Substitutions in a minibinder against a Larkinella lipocalin-like protein

The target was a lipocalin-like protein from Larkinella, or possibly one domain of it.

Target sequence: MKKVLLFLFVLIAFAACKKDNNDPQPDEKPVATPAEKVAGTYKLSSFHFIEGANEVELPTLPLVEGGKTVASGTAKMTKKSDGKVGLDLSLFIEGEGNVSLLEDQVIEVREVGSNFGLYVDGQRIGDADGGFIIFNISEKDPDTGEELKLAFNAKK

Starting binder sequence: SILKKLREKKAIRKVVYLMLPLILKFGRVDVIYVPDDDTYYFYFRRGGGDSYVRIRPPRFRIRR

Predicted complex (target, then binder):
């Protein structure tokens, strides 16, 4: 007799709880956006900077001397929105510490095939795949003929 | 443009001035004078390969 009454109470409680028609919804997790896939901190593997007669070309980074890193670079991509990141670009130089070149530079990230294109003001300025960045901008001053360039490769 | 903002901040001068003393400490720097530019170019080679670093410092003149 007592076992039958306990069974009915348990069944009623479970029936009231079972209003939802779903098991867990694994698909409720958002798909990573282009900005989220590109976001992260990358180490520069090369660096090239030109302003007229001034040029710094580092085909290989980091620079290591006597087992110690004496120069290196960092590119940090921070998500700002689904299709935008802020780029912080800096160099480390022994004796001086970090030198900031770009601070929160807005870059648009768009899918291009299986990878991502990087854009500023609608112009393609680089490529990324979430583990590697190619950045390359150049222009010539139309009035003075002065060459301007900033380029780097970076990987996680 | 990004490049014009960097020029306005004189960013490359800062990088050149900080890199030049470091590169000179390595003892593997080739210095080349380019007459047409009246400029000294500093080349840094690692080992005997094709890799090297170029830094074009601001112009300077030696008094005689």
């Amino acid at each position: 007799m007592k076992k039958v009454l306990l069974f009915l109470f348990v069944l009623i409680a479970f029936a009231a709880c079972k209003k939802d028609n779903n098991d867990p919804q694994p698909d409720e997790k958002p798909v990573a956006t282009p900005a989220e896939k590109v976001a992260g901190t990358y180490k520069l593997s090369s660096f090239h900077f030109i302003e007229g007669a001034n040029e710094v070309e580092l085909p290989t980074l980091p620079l290591v001397e006597g087992g110690k890193t004496v120069a290196s670079g960092t590119a940090k991509m921070t998500k700002k929105s689904d299709g935008k990141v802020g780029l912080d670009l800096s160099l480390f130089i022994e004796g001086e510490g970090n030198v900031s070149l770009l601070e929160d530079q807005v870059i648009e990230v768009r899918e291009v095939g299986s990878n991502f294109g990087l854009y500023v003001d609608g112009q393609r300025i680089g490529d990324a795949d979430g583990g590697f960045i190619i950045f390359n901008i150049s222009e010539k001053d139309p009035d003075t003929g002065e060459e301007l360039k900033l380029a780097f490769n970076a990987k996680k | 443009s990004i490049l014009k903002k960097l020029r306005e901040k004189k960013a490359i001068r800062k990088v050149v001035y900080l890199m030049l003393p470091l590169i000179l400490k390595f003892g593997r720097v080739d210095v080349i004078y380019v007459p047409d530019d009246d400029t000294y170019y500093f080349y840094f080679r690692r080992g005997g390969g094709d890799s090297y670093v170029r830094i074009r410092p601001p112009r300077f003149r030696i008094r005689r």

All structures and effects on binding described here were computed rather than measured.

The first design combined Arg7Lys and Ala11Leu. Arg7 had formed salt bridges with the target's Asp141 and Glu146, and Ala11 had touched target Phe49. In silico, affinity was on par with the parent sequence, which was retained. Lys7 kept the Glu146 bridge and Leu11 met target Leu101 instead, so losses and gains may have balanced.

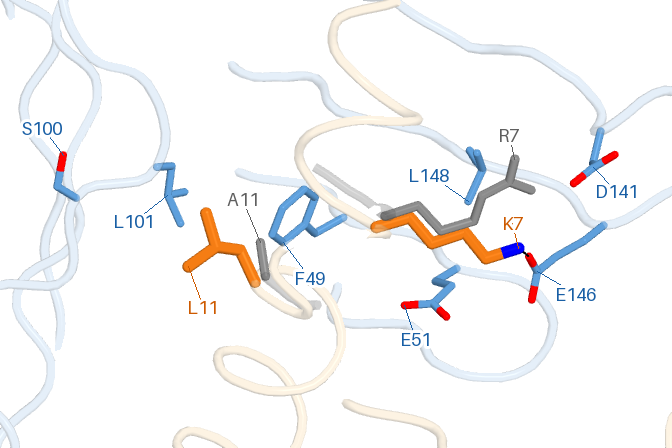
Arg7Lys and Ala11Leu near target Phe49, Leu101 and Glu146, with old side chains gray, new ones orange and target residues blue. The close-ups each come from a single predicted structure, whose polar contacts are dashed; the discussion ignores those that don't recur across predictions.

Val15Leu, Val16Ala, Met19Leu and Tyr52Arg came next. Val15 had contacted target Phe49, Val56 and Leu91, and Met19 target Leu58, Ala71 and Ile93; Val16 and Tyr52 had only grazed the target. The set seemed to help predicted binding and became the parent sequence. Leu15 reached target Phe47, while Arg52 formed salt bridges with target Glu55 and Glu57. Better hydrophobic fit and charge pairing may both have contributed.

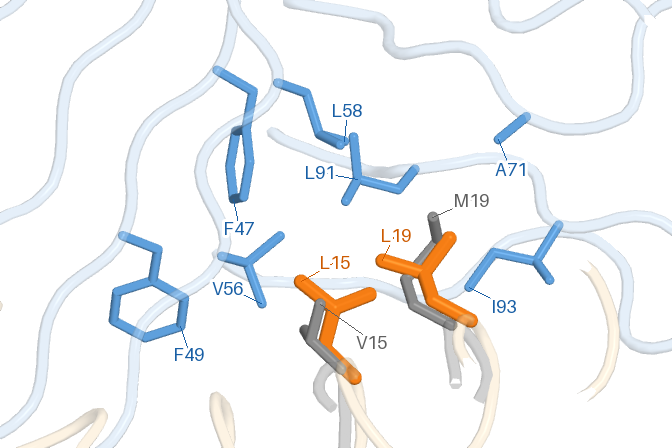
Val15Leu and Met19Leu beside target Phe47, Phe49, Leu91 and Ile93.

Another design carried Phe26Tyr, Gly49Glu, Ser51Asp and Arg52Tyr. Phe26 had rested against target Glu65 and Val70, Gly49 and Ser51 had made little contact, and Arg52 had paired with the target's glutamates. With these swapped in, the binder was predicted to be weaker. Tyr26 gained a hydrogen bond to target Glu94, but Tyr52 lost the salt bridges. Adding acids near an acidic strand probably compounded that loss.

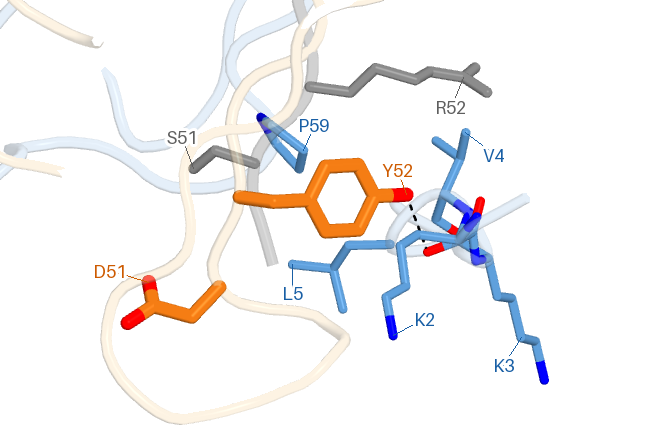
Arg52Tyr and Ser51Asp with target Pro59, the old binder overlaid on the new pose.

Arg7Lys was then paired with Ile12Met. Arg7 had bridged to target Asp141 and Glu146, and Ile12 had lain against target Phe49, Ile50, Glu51, Asn54 and Glu55. Next to the parent sequence, this variant bound far worse in the model. Those contacts survived and so explained little. Since Lys7 had been tolerated earlier, the flexible methionine was the likelier cause.

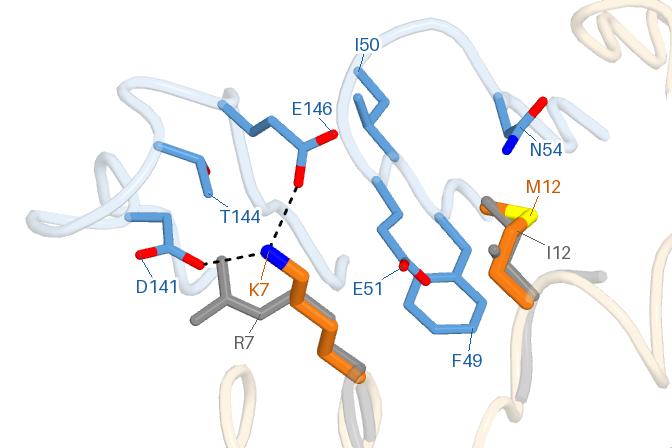
Ile12Met and Arg7Lys near target Phe49, Glu51, Asp141 and Glu146.

Leu3Phe and Leu19Met replaced a leucine nestled among the target's Ile137, Leu148 and Leu150 and another touching target Ile93. Predicted affinity declined sharply. Phe3 kept most of its neighbors, but the binder's Ile2 lost target Ile137 and Arg7 lost target Leu148, suggesting that the ring displaced the first helix. Met19 regained target Leu58.

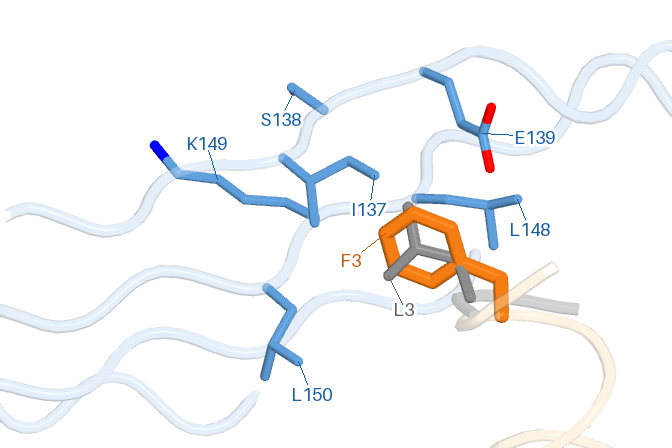
Leu3Phe beside target Ile137, Leu148 and Leu150.

Leu15Ile and Phe26Val altered residues that had contacted target Phe47, Val56 and Leu91, and target Glu65 and Val70, respectively. In silico, affinity fell below that of the parent sequence. Ile15 shifted toward target Phe49 and Leu101, losing Phe47, and Val26 lost Val70. Both β-branched side chains may have lacked the necessary reach.

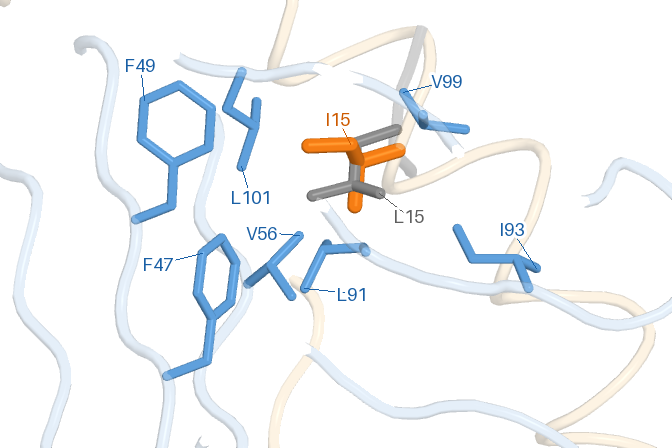
Leu15Ile among target Phe47, Phe49, Leu91 and Leu101.

Ile12Tyr and Ala16Arg were made where Ile12 had lain along the target's Phe49 to Glu55 stretch and Ala16 had brushed target Val56. The pair seemed to hurt predicted binding severely. No reliable complex emerged, so new contacts could not be assigned; the larger side chains may have crowded the second helix off the target.

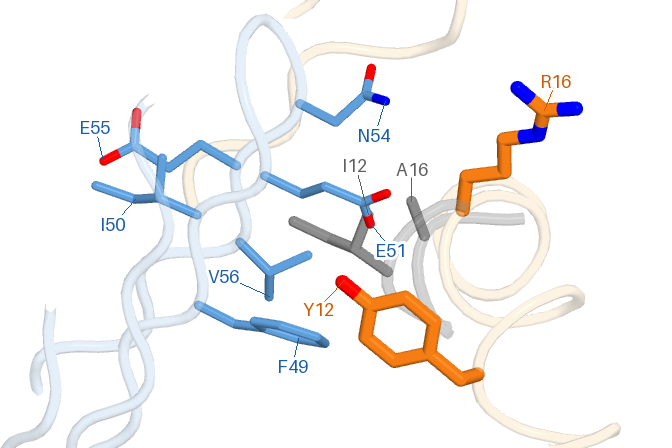
Ile12Tyr and Ala16Arg overlaid on the earlier pose, near target Phe49 and Val56.

The next design contained Ile12Arg, Phe44Val, Gly47Gln and Arg52Trp. In that order, the old residues had touched the target around Phe49, at Leu58 and Leu63, at Thr60, and at Glu55 and Glu57. The substitutions left a much weaker predicted binder whose placement was uncertain. Hydrophobic and ionic contacts had been altered together, so no single cause could be identified.

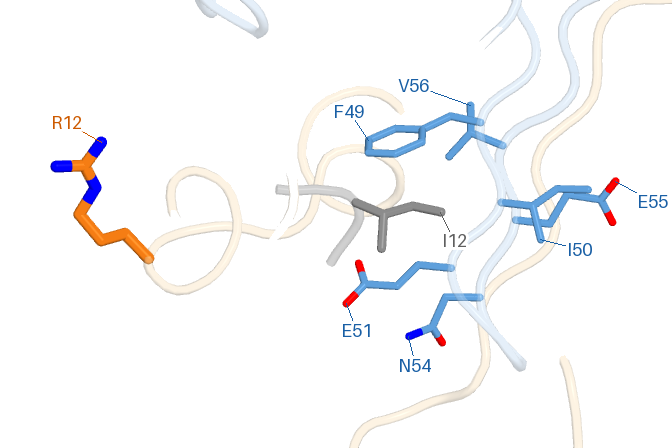
Ile12Arg overlaid on the earlier pose, beside target Phe49, Glu51 and Glu55.

Leu6Tyr, Leu19Lys, Leu22Phe and Arg54Pro followed. Leu6 had contacted target Phe49 and Leu102, Leu19 and Leu22 had shared target Ile93, and Arg54 had made backbone hydrogen bonding and a salt bridge with target Glu55. Compared with the parent sequence, modelled binding was far worse, with no dependable pose. Proline lacks a backbone NH for strand pairing, although added bulk or buried charge could also have been responsible.

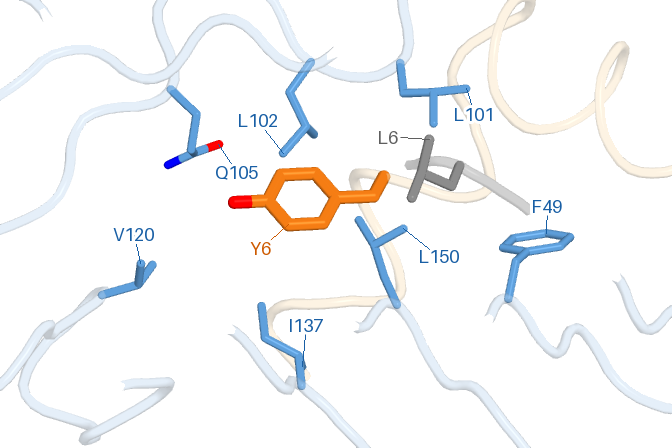
Leu6Tyr near target Phe49, Leu101 and Leu102.

Arg7Tyr and Leu15Met replaced the partner of target Asp141 and Glu146 and the leucine touching target Phe47, Val56 and Leu91. For this variant, computed affinity dropped steeply. Met15 kept its neighbors and added target Phe49 and Leu101, whereas the uncharged Tyr7 lost the salt bridges, plausibly the greater cost.

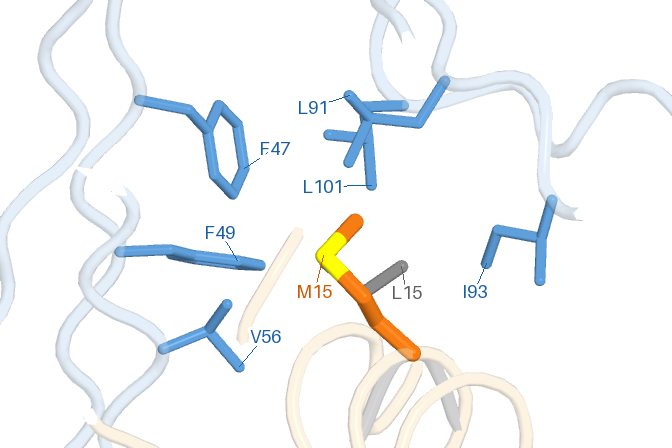
Leu15Met among target Phe47, Phe49, Val56 and Leu91.

Lys4Arg and Lys25Arg changed one lysine that had skimmed target Glu139 and Leu148 and another without a lasting contact. In silico, affinity improved, and the design became the parent sequence. Arg4 formed a salt bridge with target Glu139, and Arg25 with target Glu94. The longer reach and broad guanidinium group of arginine probably suited these carboxylates.

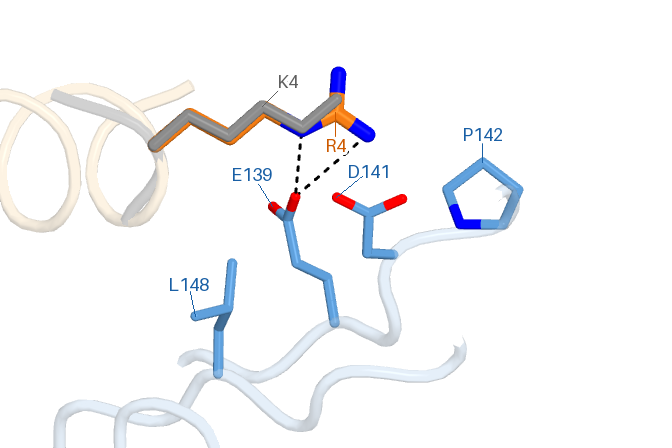
Lys4Arg beside target Glu139 and Leu148.

Ile2Arg and Leu3Glu were placed in the first helix, where Ile2 had touched target Leu102, Gln105, Val120 and Ile137, and Leu3 the patch around target Leu148. They appeared very harmful to predicted binding, and the binder could not be placed with confidence. Burying charges against this largely hydrophobic surface was probably costly.

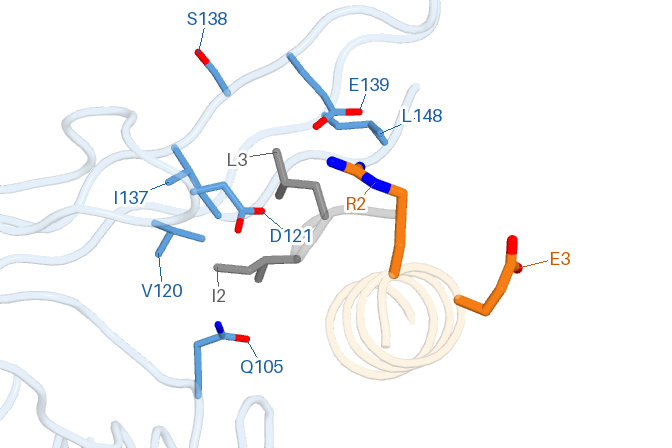
Ile2Arg and Leu3Glu overlaid on the earlier pose, near target Val120, Ile137 and Leu148.

Ile12Leu and Arg61Phe involved the isoleucine along the target's Phe49 to Glu55 stretch and a loop arginine with no regular partner. Swapping them in gave a stronger predicted binder, which was carried forward. Leu12 kept the old contacts and added target Val56, while Phe61 remained unengaged. Leucine's shape and helix preference were the likelier explanation, though it was not tested alone.

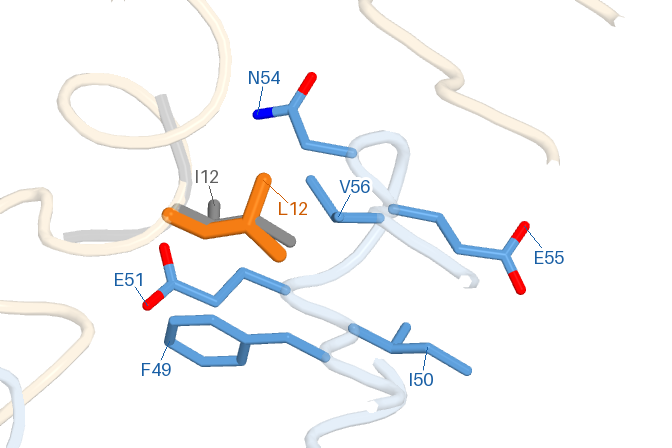
Ile12Leu beside target Phe49, Glu51 and Val56.

Ile2Thr and Leu6Met came next. Ile2 had contacted target Gln105, Val120 and Ile137, and Leu6 target Phe49 and Leu102. Against the parent sequence, the variant was predicted to bind far worse. Met6 added target Leu101 and Leu150, and Thr2 hydrogen bonded to Gln105 but lost Val120 and Ile137. The new contacts apparently could not replace that hydrophobic anchor.

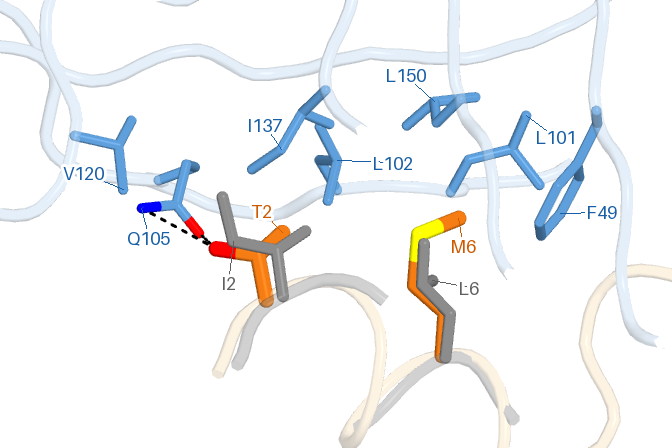
Leu6Met and Ile2Thr near target Phe49, Gln105, Val120 and Ile137.

In the design with Leu18Lys and Val53Ile, the old leucine had touched target Glu96 and Val99, and the valine target Val56. Predicted affinity improved, making this the parent sequence. Lys18 stayed against Glu96 and Ile53 against Val56, while the binder's Arg28 gained a salt bridge with target Glu65. Positive charge near the glutamate and a fuller strand side chain may each have helped.

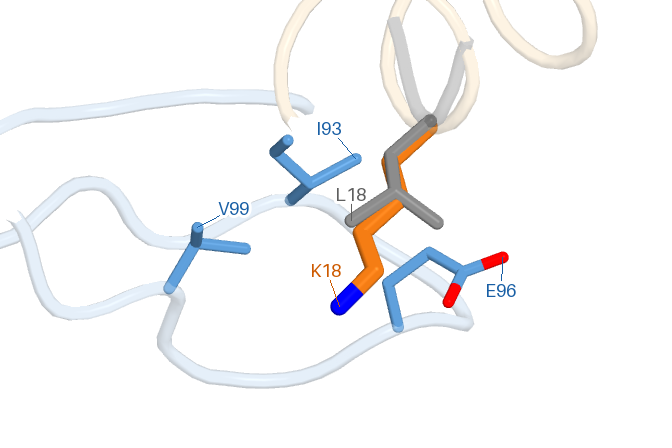
Leu18Lys near target Ile93, Glu96 and Val99.

Val29Glu and Pro57Ala affected loop residues with no persistent target contact. In silico, affinity declined greatly. Neither replacement engaged the target, but the binder's Arg28 and Arg46 lost their salt bridges with target Glu65, which Arg25 took up. The effect was presumably indirect, through loop shape or charge.

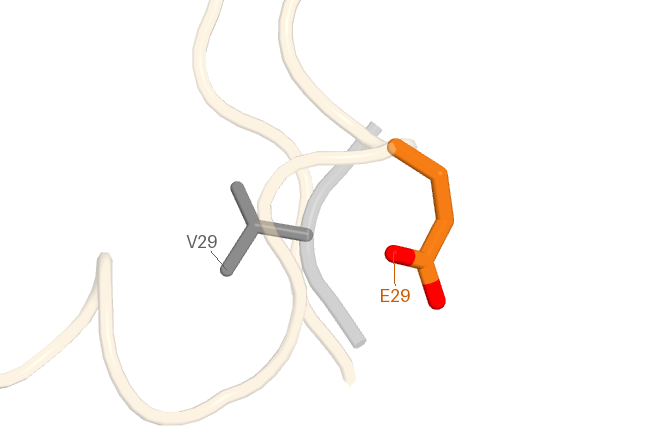
Val29Glu, with the old binder overlaid on the new pose and no target residue close enough to show.

Leu12Met and Phe44Leu replaced the leucine reaching from target Phe49 to Val56 and the ring resting on target Leu58. The combination seemed to hurt predicted binding badly. Met12 lacked the Val56 contact, Leu44 only grazed target Leu63, and the binder's Arg46 lost its backbone bond to target Val64. Methionine's flexibility was again suspect, as was the smaller side chain at 44.

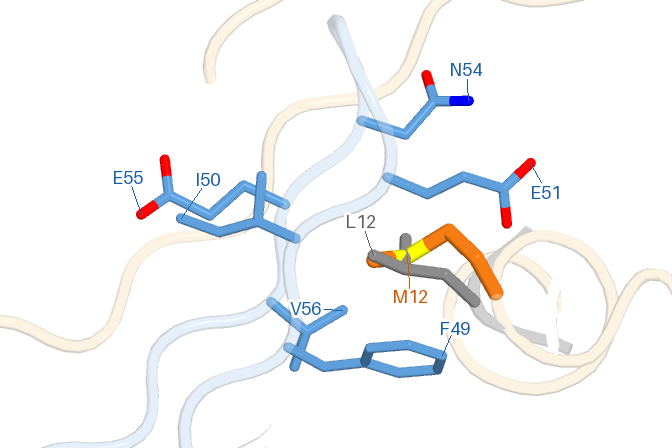
Leu12Met beside target Phe49, Glu51 and Val56.

Arg7Lys was also combined with Lys14Glu. Arg7 had paired with target Asp141 and Glu146, whereas Lys14 had had no stable partner. With both swapped in, the binder was expected to bind about like the parent sequence, which was kept. Lys7 preserved those bridges and Glu14 stayed free, suggesting that either basic residue could serve at 7. The binder's Arg4 and Arg25 lost their bridges without evident cost.

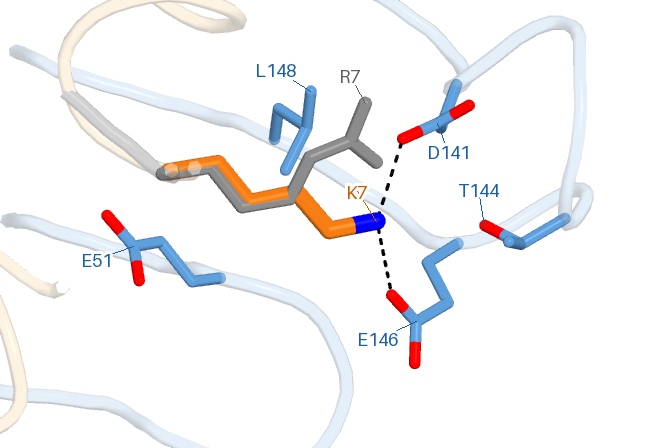
Arg7Lys near target Glu51, Asp141 and Glu146.

The best design overall was the one that introduced Leu18Lys and Val53Ile. It also inherited Lys4Arg, Ile12Leu, Val15Leu, Val16Ala, Met19Leu, Lys25Arg, Tyr52Arg and Arg61Phe. It was predicted to bind far better than the starting binder, with a confidently modelled interface.

Final binder sequence: SILRKLREKKALRKLAYKLLPLILRFGRVDVIYVPDDDTYYFYFRRGGGDSRIRIRPPRFFIRR

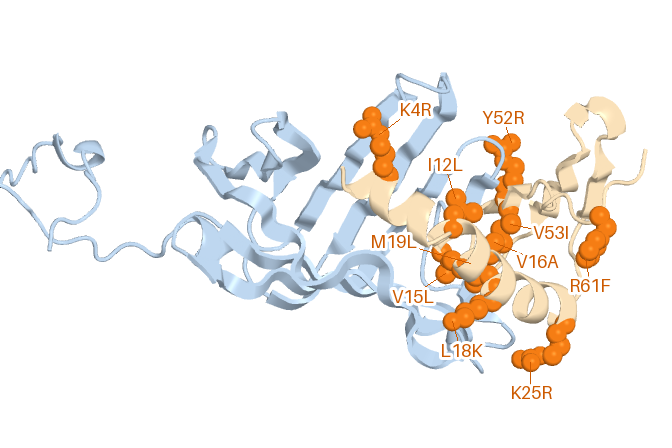
The final complex, with the target pale blue, the binder pale orange and side chains that differ from the start as orange spheres.

Although substitutions were always tested in groups, the predictions favored a consistent pattern: aliphatic side chains on the target's hydrophobic patches, bordered by positive charge. On the binder, Ile2, Leu3 and Leu6 covered the target surface around Ile137, Leu148 and Phe49. Leucines at 12, 15, 19 and 22 fitted the region around target Phe47, Phe49, Leu91 and Ile93, supported by phenylalanines at 26 and 44. The target's acidic residues favored arginine or lysine at binder position 7 and arginine at 4, 25 and 52, while Arg52 and Arg54 also paired through their backbones with the target's Glu55 to Glu57 strand.

The predictions disfavored designs with polar or charged residues at the binder's hydrophobic anchors, aromatic rings at 3, 6 or 12, methionine at 12, proline in the pairing strand, or loss of positive charge at 7 or 52. Even loop positions such as 29 and 57, which did not touch the target, were not safe to change freely.